Designing a nanobody against a CARD domain-containing protein

The target is a CARD domain-containing protein from Atlantic cod, Gadus morhua.

Target sequence: LAEEVTVPRELRRIRSEFVKGVSEPAIKGLLDDLWQQKVFSSEEKDYVMAERTKADQARRLIDMVFGKGERASQAMIDSMKKRDQHLCSTLGLMSSPAGVGKLLPLIYF

Starting binder, numbered sequentially along the chain: QVQLQESGGGLVQAGGSLRLSCAVSGSISSPYFNDWYRQAPGKQRELVASLYPNGGTYYADSVKGRFTITRDNAKNTVYLQMNSLKPEDTAVYYCHAEYPSPSDPDSTEDYWGQGTQVTVSS

This is the structural model for those sequences.
């Protein structure tokens, strides 16, 4: 069934590949950007960085963003486009409109 | 096998309230995401509310402030409290859950209920 595209659903679609593919510098850049945009507090940044592995840091980062709503999800996607353009291209995140649009059928994910 | 069963739908006057329940059976693990979707005749299915792993929530703009998603872990049941109902809320409501995949815990497997009708009269 075709579904309406929402920003939180886009982030859910790419979670597995984000965890596997994000670089350590990109994680640090994402945290800085999200802190500047007041999506994360200083304490929340530290909480993410407390994980021992890059993959666990990535899991904690993206899962915390889910809990913060649509604006936070969009802020993360915007930051990813700046910090790791190759990963964003691989994940199909190159053009994400502000607000809600239609999605082609979910054949593949 | 995980199974989801909705209940609590029905006919209600505008301004009224309903509480939908989604009982989950057959699961030995906690779900990663819980969602409520709805689909009105002739429209695409839309995400209404989500409950995320860290307790965070998402609500569609059309229902913010009126609908609340919660989970009772002891009963393995997800709820959608719907207040201040409008005729535009008339739809079949579907419970949805995503569980971690056994083969890739960073991926999920989807499970859907069969739906419950909510009809809001003016």
């Amino acid at each position: 069934l075709a579904e309406e595209v929402t920003v939180p659903r886009e982030l859910r679609r790419i979670r597995s590949e984000f965890v596997k593919g994000v670089s350590e510098p990109a994680i640090k850049g994402l945290l800085d950007d999200l802190w500047q945009q007041k999506v994360f507090s200083s304490e929340e940044k530290d909480y993410v960085m407390a994980e021992r592995t890059k993959a666990d840091q990535a899991r904690r980062l993206i899962d915390m963003v889910f809990g913060k709503g649509e604006r936070a999800s969009q802020a993360m996607i915007d930051s990813m486009k700046k910090r790791d353009q190759h990963l964003c291209s691989t994940l199909g995140l190159m053009s994400s409109p502000a607000g809600v649009g239609k999605l082609l059928p979910l054949i593949y994910f | 096998q995980v199974q989801l069963q909705e209940s609590g739908g029905g006919l209600v006057q505008a301004g009224g309230s309903l509480r939908l329940s989604c009982a989950v059976s057959g699961s030995i693990s906690s779900p990663y995401f819980n969602d409520w979707y709805r689909q009105a005749p002739g429209k695409q299915r839309e995400l209404v509310a989500s409950l995320y792993p860290n307790g965070g929530t998402y609500y569609a703009d059309s229902v913010k402030g009126r609908f609340t998603i919660t989970r009772d872990n002891a009963k393995n049941t997800v709820y959608l409290q719907m207040n201040s109902l409008k005729p535009e809320d008339t739809a079949v409501y579907y419970c949805h859950a995503e569980y971690p995949s056994p083969s890739d815990p960073d991926s999920t497997e989807d499970y859907w209920g069969q739906g419950t009708q909510v009809t809001v009269s003016s």

All structures and effects on binding described here are computed predictions, not laboratory measurements.

Is a candidate with aspartate in place of Asn54 and isoleucine in place of Gly56 a better binder than the starting design, the first template?

Result: No, it is predicted to be poorer. In the template's CDR2, Asn54 hydrogen-bonds to the backbone of target Asp63, and Gly56 grazes target Gly67. The candidate cannot be placed reliably, so its contacts offer no explanation.

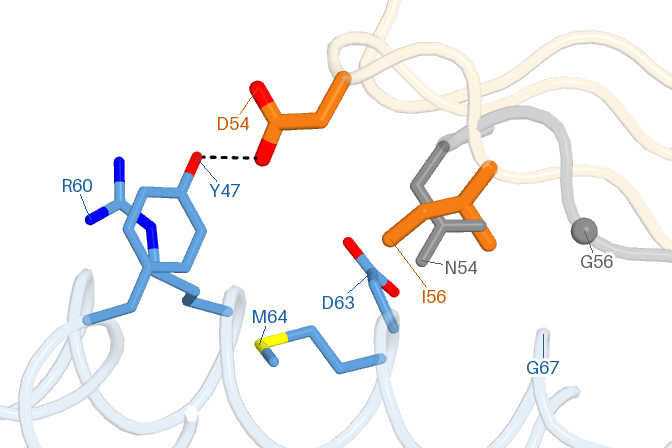
Aspartate in place of Asn54 and isoleucine in place of Gly56, with old side chains gray, new ones orange and target residues, including Asp63 and Gly67, blue. Dashes in these pictures mark polar contacts in a single prediction; some don't hold up in repeat predictions, and the text doesn't count them.

Suppose methionine stands in place of Tyr32 and glycine in place of Ser107. Does the binder become poorer?

Result: No, it is modelled as about equally good, and the template stays. Packing against target Arg15 and a hydrogen bond to target Ser16 both fade. New backbone hydrogen bonds from binder Arg45 to target Ala2 and Glu4 may compensate.

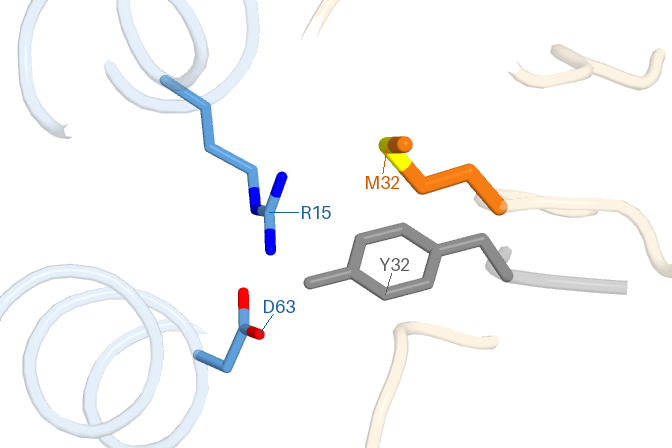
Methionine in place of Tyr32, near target Arg15 and Asp63.

Can serine in place of Phe33, with alanine in place of Ser107, be regarded as beneficial?

Result: No, the pair is predicted to be highly detrimental, with no dependable binding position. In the template, Phe33 of CDR1 rests against target Arg12 and Phe66. Since the previous candidate tolerates losing the Ser107 hydrogen bond, removing this ring is the likelier cause.

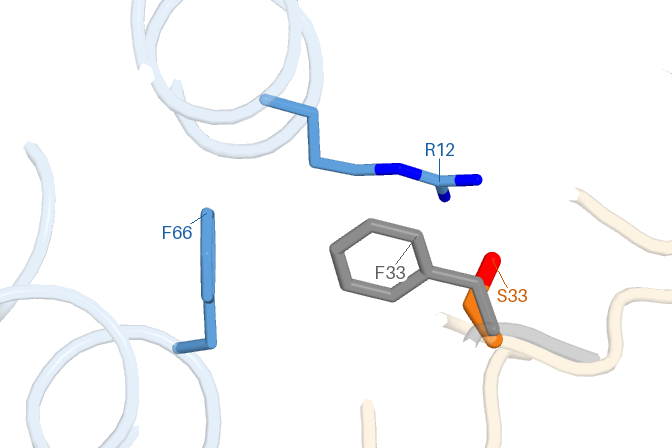
Serine in place of Phe33, overlaid on the template's pose beside target Arg12 and Phe66.

Is the version with arginine in place of Gly56, histidine in place of Tyr58 and threonine in place of Asp104 a better binder?

Result: No, it is predicted to be far poorer, and its placement is uncertain. The template's Tyr58 lies against target Pro8, while Asp104 in CDR3 forms a salt bridge with target Lys20. Disturbing either could hurt, as could a bulky charge at position 56.

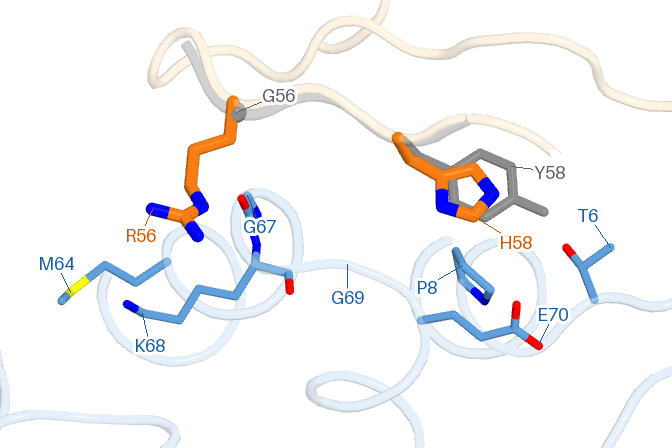
Arginine in place of Gly56 and histidine in place of Tyr58, overlaid on the template's pose near target Pro8 and Gly67.

Suppose the binder has leucine in place of Tyr52, aspartate in place of Asn54 and isoleucine in place of Gly56. Does it become poorer?

Result: No, it is predicted to be far better, and becomes the template. The binder shifts, and Leu52 meets target Asp63 as well as Phe66, the tyrosine's partner. Asp54 exchanges the bond to the target backbone for a hydrogen bond to target Tyr47 and a salt bridge with Arg60. Ile56 settles against target Asp63 and Met64, although CDR3 loses contacts with target Arg15 and Ser16.

Only Leu52 separates this candidate from the first. The smaller side chain may let CDR2 sit where the other two changes become useful.

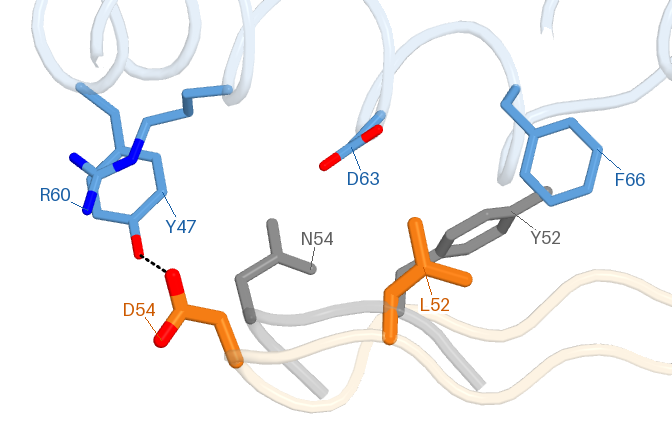
Leucine in place of Tyr52 and aspartate in place of Asn54, overlaid in the new pose near target Tyr47, Arg60, Asp63 and Phe66.

Can aspartate in place of Tyr58, with arginine in place of Ser107, be considered helpful?

Result: No, the computed effect is very harmful, and no reliable pose emerges. The template's Tyr58 covers target Pro8 and Phe66, a nonpolar patch likely to suit aspartate poorly. Its Ser107 now hydrogen-bonds to target Lys20, which might repel arginine.

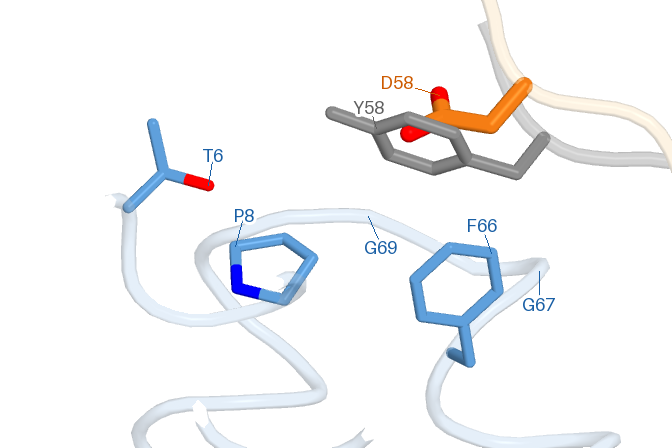
Aspartate in place of Tyr58, near target Pro8 and Phe66.

Does serine in place of Pro53, with leucine in place of Tyr99, make a better binder?

Result: Yes, predicted binding improves, and both changes join the template. Neither position holds a steady target contact before or after, so the effect may be indirect, perhaps through loop shape. In the binder's framework, Tyr37 gains a hydrogen bond to target Arg9 and Glu46 meets target Glu4, while CDR1 loses some packing.

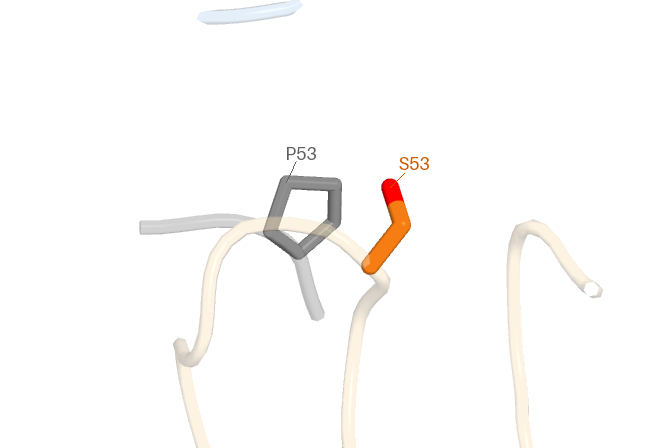
Serine in place of Pro53, with no target residue close enough to show.

Suppose tyrosine stands in place of Phe33, proline in place of Ser50 and aspartate in place of Tyr58. Is the binder poorer?

Result: Yes, it is predicted to be far poorer. The pose moves, and although Tyr33 adds contact with target Phe66, proline cannot keep Ser50's hydrogen bond to target Arg12. Asp58 leaves target Pro8 and Gly69 and bonds to Thr6 and Arg9, while binder Tyr37 loses its bond to that arginine. The new contacts apparently fail to make up for the old.

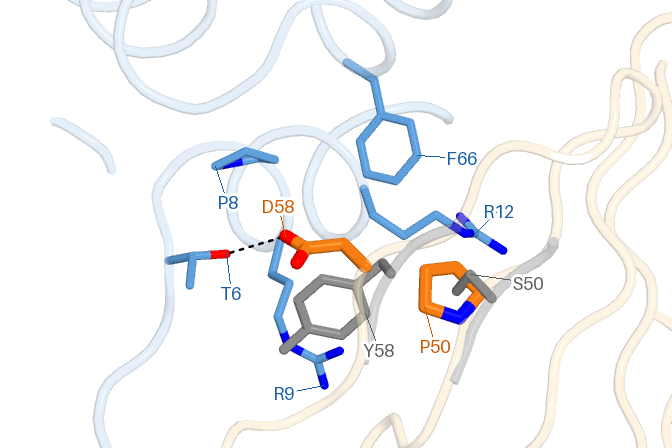
Aspartate in place of Tyr58 and proline in place of Ser50, overlaid in the new pose near target Thr6, Arg9 and Arg12.

Can methionine in place of both Tyr32 and Asn34 be regarded as beneficial?

Result: Yes, it is modelled as beneficial, and this candidate becomes the template. Neither original CDR1 residue has a steady target contact at this stage, and afterwards only Met32 brushes target Arg15. Binder Tyr37 gains a hydrogen bond to target Glu3, and binder Asp106 trades packing against target Lys20 for Ser16, suggesting an indirect benefit.

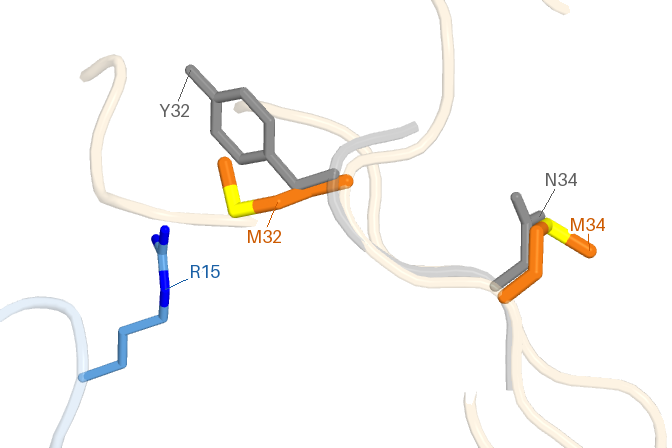
Methionine in place of Tyr32 and Asn34, with target Arg15.

Is a candidate with tyrosine in place of Met32, asparagine in place of Asp54 and glycine in place of Ser107 better than the template?

Result: No, it is expected to bind less well. These positions touch the target lightly at most, and even Asp54 has no steady partner by now. The cost may lie in CDR3, where Asp104 and Asp106 lose their salt bridges to target Lys20 and Arg59.

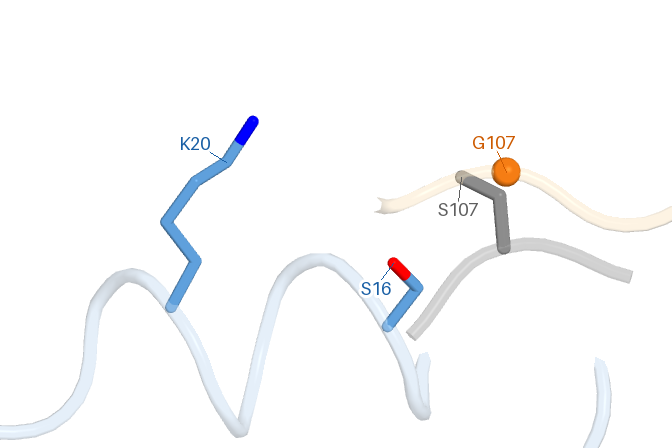
Glycine in place of Ser107, near target Ser16 and Lys20.

Suppose leucine stands in place of Tyr58 and phenylalanine in place of Asp104. Does binding suffer?

Result: Yes, predicted binding is poorer. The binder shifts, taking position 58 from target Pro8 and Gly69 toward Arg12 and Asp63. Uncharged Phe104 cannot keep the salt bridge to target Lys20 and finds no lasting partner. Either change could be responsible.

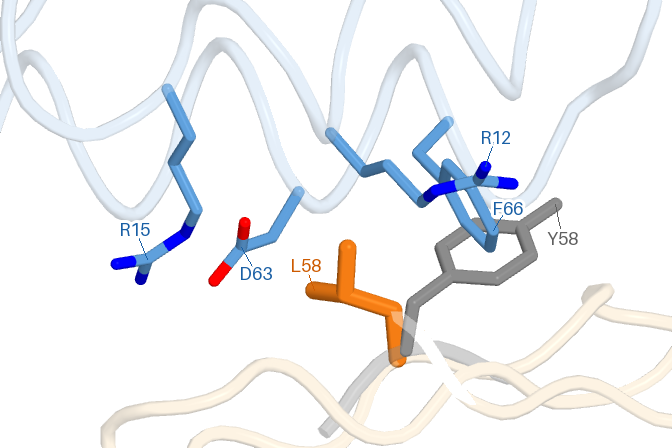
Leucine in place of Tyr58, overlaid in the new pose near target Arg12, Asp63 and Phe66.

Can phenylalanine in place of Leu52, with alanine in place of Thr57, be counted as beneficial?

Result: No, the pair is predicted to be strongly detrimental, leaving the pose uncertain. In the template, Thr57 only grazes target Gly67, whereas Leu52 fits against target Asp63 and Phe66. Given the earlier result with tyrosine, an aromatic ring at 52 probably fits this arrangement badly.

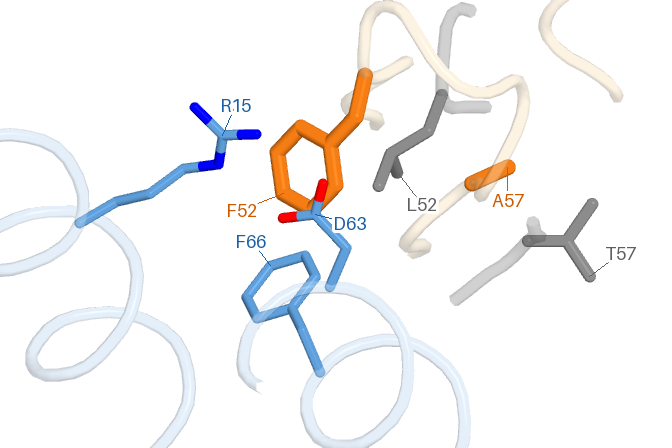
Phenylalanine in place of Leu52 and alanine in place of Thr57, with target Arg15, Asp63 and Phe66.

Is the version with tryptophan in place of Phe33 and phenylalanine in place of Tyr58 a better binder?

Result: No, it is modelled as far poorer. Trp33 keeps target Arg12 and Arg15 and adds Asp63 and Phe66, while Phe58, lacking the hydroxyl, loses target Gly69. The binder moves, and its Tyr37 loses hydrogen bonds to target Glu3 and Arg9, which may outweigh the added packing.

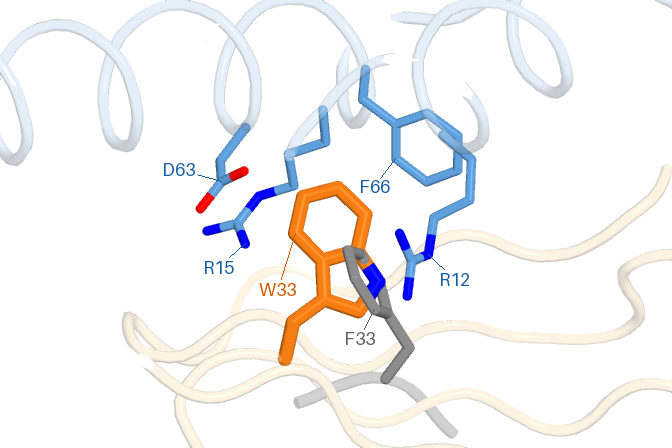
Tryptophan in place of Phe33, among target Arg12, Arg15, Asp63 and Phe66.

Suppose tryptophan stands in place of Phe33, and leucine in place of both Thr57 and Asp104. Does the binder become poorer?

Result: Yes, the predicted decline is large. In a shifted pose, Trp33 leaves target Arg12 for Arg59, and Leu57, like threonine, only skims target Gly67. The salt bridge to target Lys20 disappears, as do binder Tyr37's hydrogen bonds. Both tryptophan candidates move, hinting that the ring is too large, though neither isolates it.

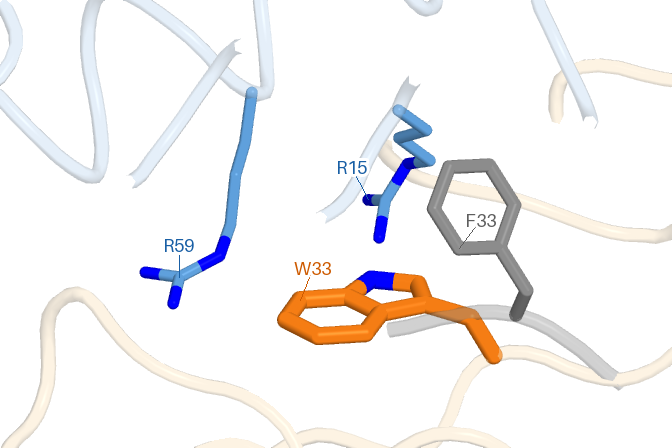
Tryptophan in place of Phe33, overlaid in the new pose near target Arg15 and Arg59.

Can tyrosine in place of Phe33, asparagine in place of Asp35 and aspartate in place of Ser107 be regarded as beneficial together?

Result: No, they are predicted to be detrimental. Tyr33 turns packing against target Arg15 into a hydrogen bond, and Asp107 bonds to target Ser16, previously only brushed. Neutral Asn35, however, gives up the salt bridge with target Arg12, plausibly the greater loss.

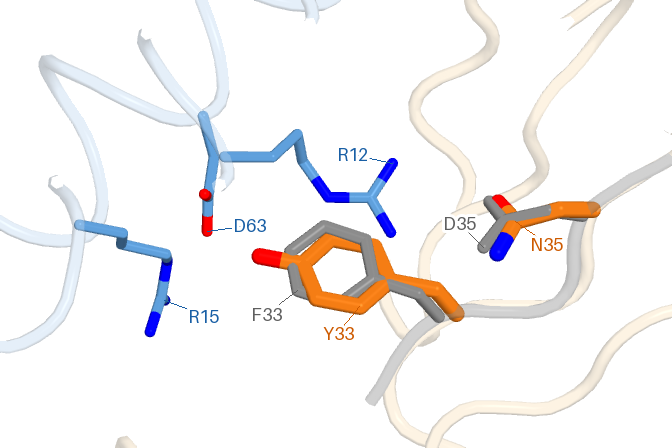
Tyrosine in place of Phe33 and asparagine in place of Asp35, near target Arg12 and Arg15.

Is a candidate with phenylalanine in place of Tyr58, serine in place of Asp104 and asparagine in place of Asp106 a better binder?

Result: No, it is predicted to be far poorer and cannot be positioned with confidence. It lacks the CDR3 charges that pair with target Lys20 and Arg59, a likely cause, although the missing Tyr58 hydroxyl may contribute.

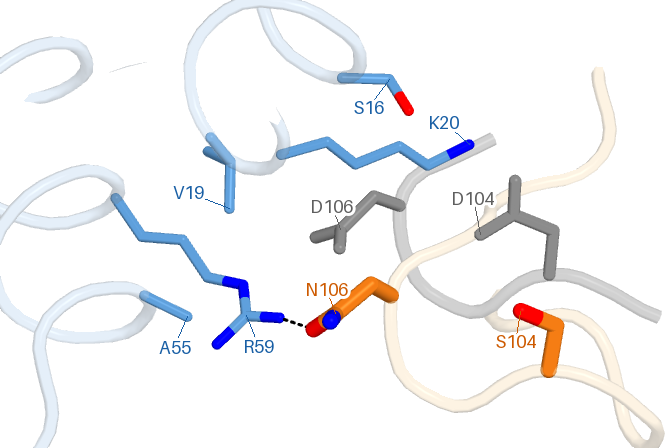
Serine in place of Asp104 and asparagine in place of Asp106, near target Lys20 and Arg59.

Suppose glutamine stands in place of Thr57 and tyrosine in place of His96. Is the binder poorer?

Result: Yes, it is expected to be poorer. Before and after, position 57 just reaches target Gly67 and position 96 just reaches target Arg12, which explains little. Binder Tyr37 loses its contact with target Glu3, so the harm may be indirect.

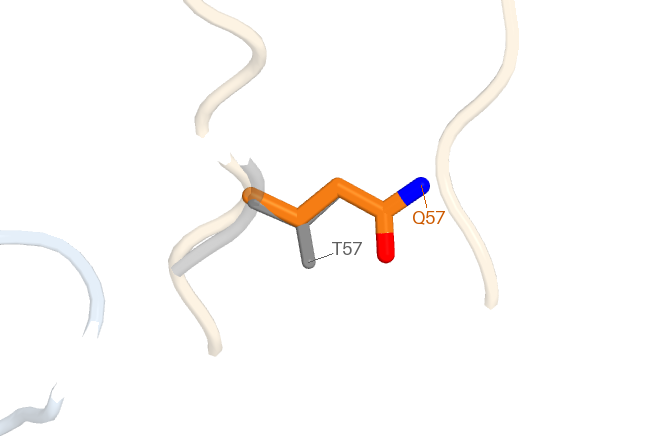
Glutamine in place of Thr57, with no target residue close enough to show.

The best design overall is the template carrying Met32, Met34, Leu52, Ser53, Asp54, Ile56 and Leu99. It is predicted to bind far better than the starting design, with a confidently modelled interface.

Final sequence: QVQLQESGGGLVQAGGSLRLSCAVSGSISSPMFMDWYRQAPGKQRELVASLLSDGITYYADSVKGRFTITRDNAKNTVYLQMNSLKPEDTAVYYCHAELPSPSDPDSTEDYWGQGTQVTVSS

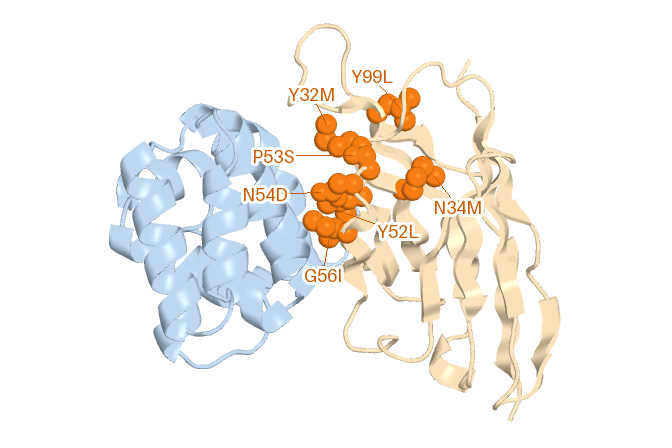
The final complex, with the target pale blue, the binder pale orange and side chains that differ from the start as orange spheres.

Against this target, the predictions favor acidic side chains facing its basic helical surface: binder Asp35 and Glu98 at target Arg12, Asp104 at target Lys20, and Asp106 at target Arg59. Binder Ser50 adds a hydrogen bond to target Arg12, and Phe33 lays a moderately sized ring against target Arg12 and Arg15.

In CDR2, they favor aliphatic Leu52 and Ile56 against the target patch of Asp63, Met64 and Phe66, with Tyr58 spanning target Pro8, Phe66 and Gly69. The framework also takes part, through hydrogen bonds from Tyr37 to target Glu3 and Arg9 and from the Arg45 backbone to target Ala2 and Glu4.

The predictions argue against neutralizing binder Asp35, Asp104 or Asp106, putting an aromatic ring at 52, or replacing Phe33 or Tyr58, although these warnings rest largely on combined changes. They also disfavor extra local contacts that come at the expense of the salt bridges at those aspartates or the Tyr37 hydrogen bonds.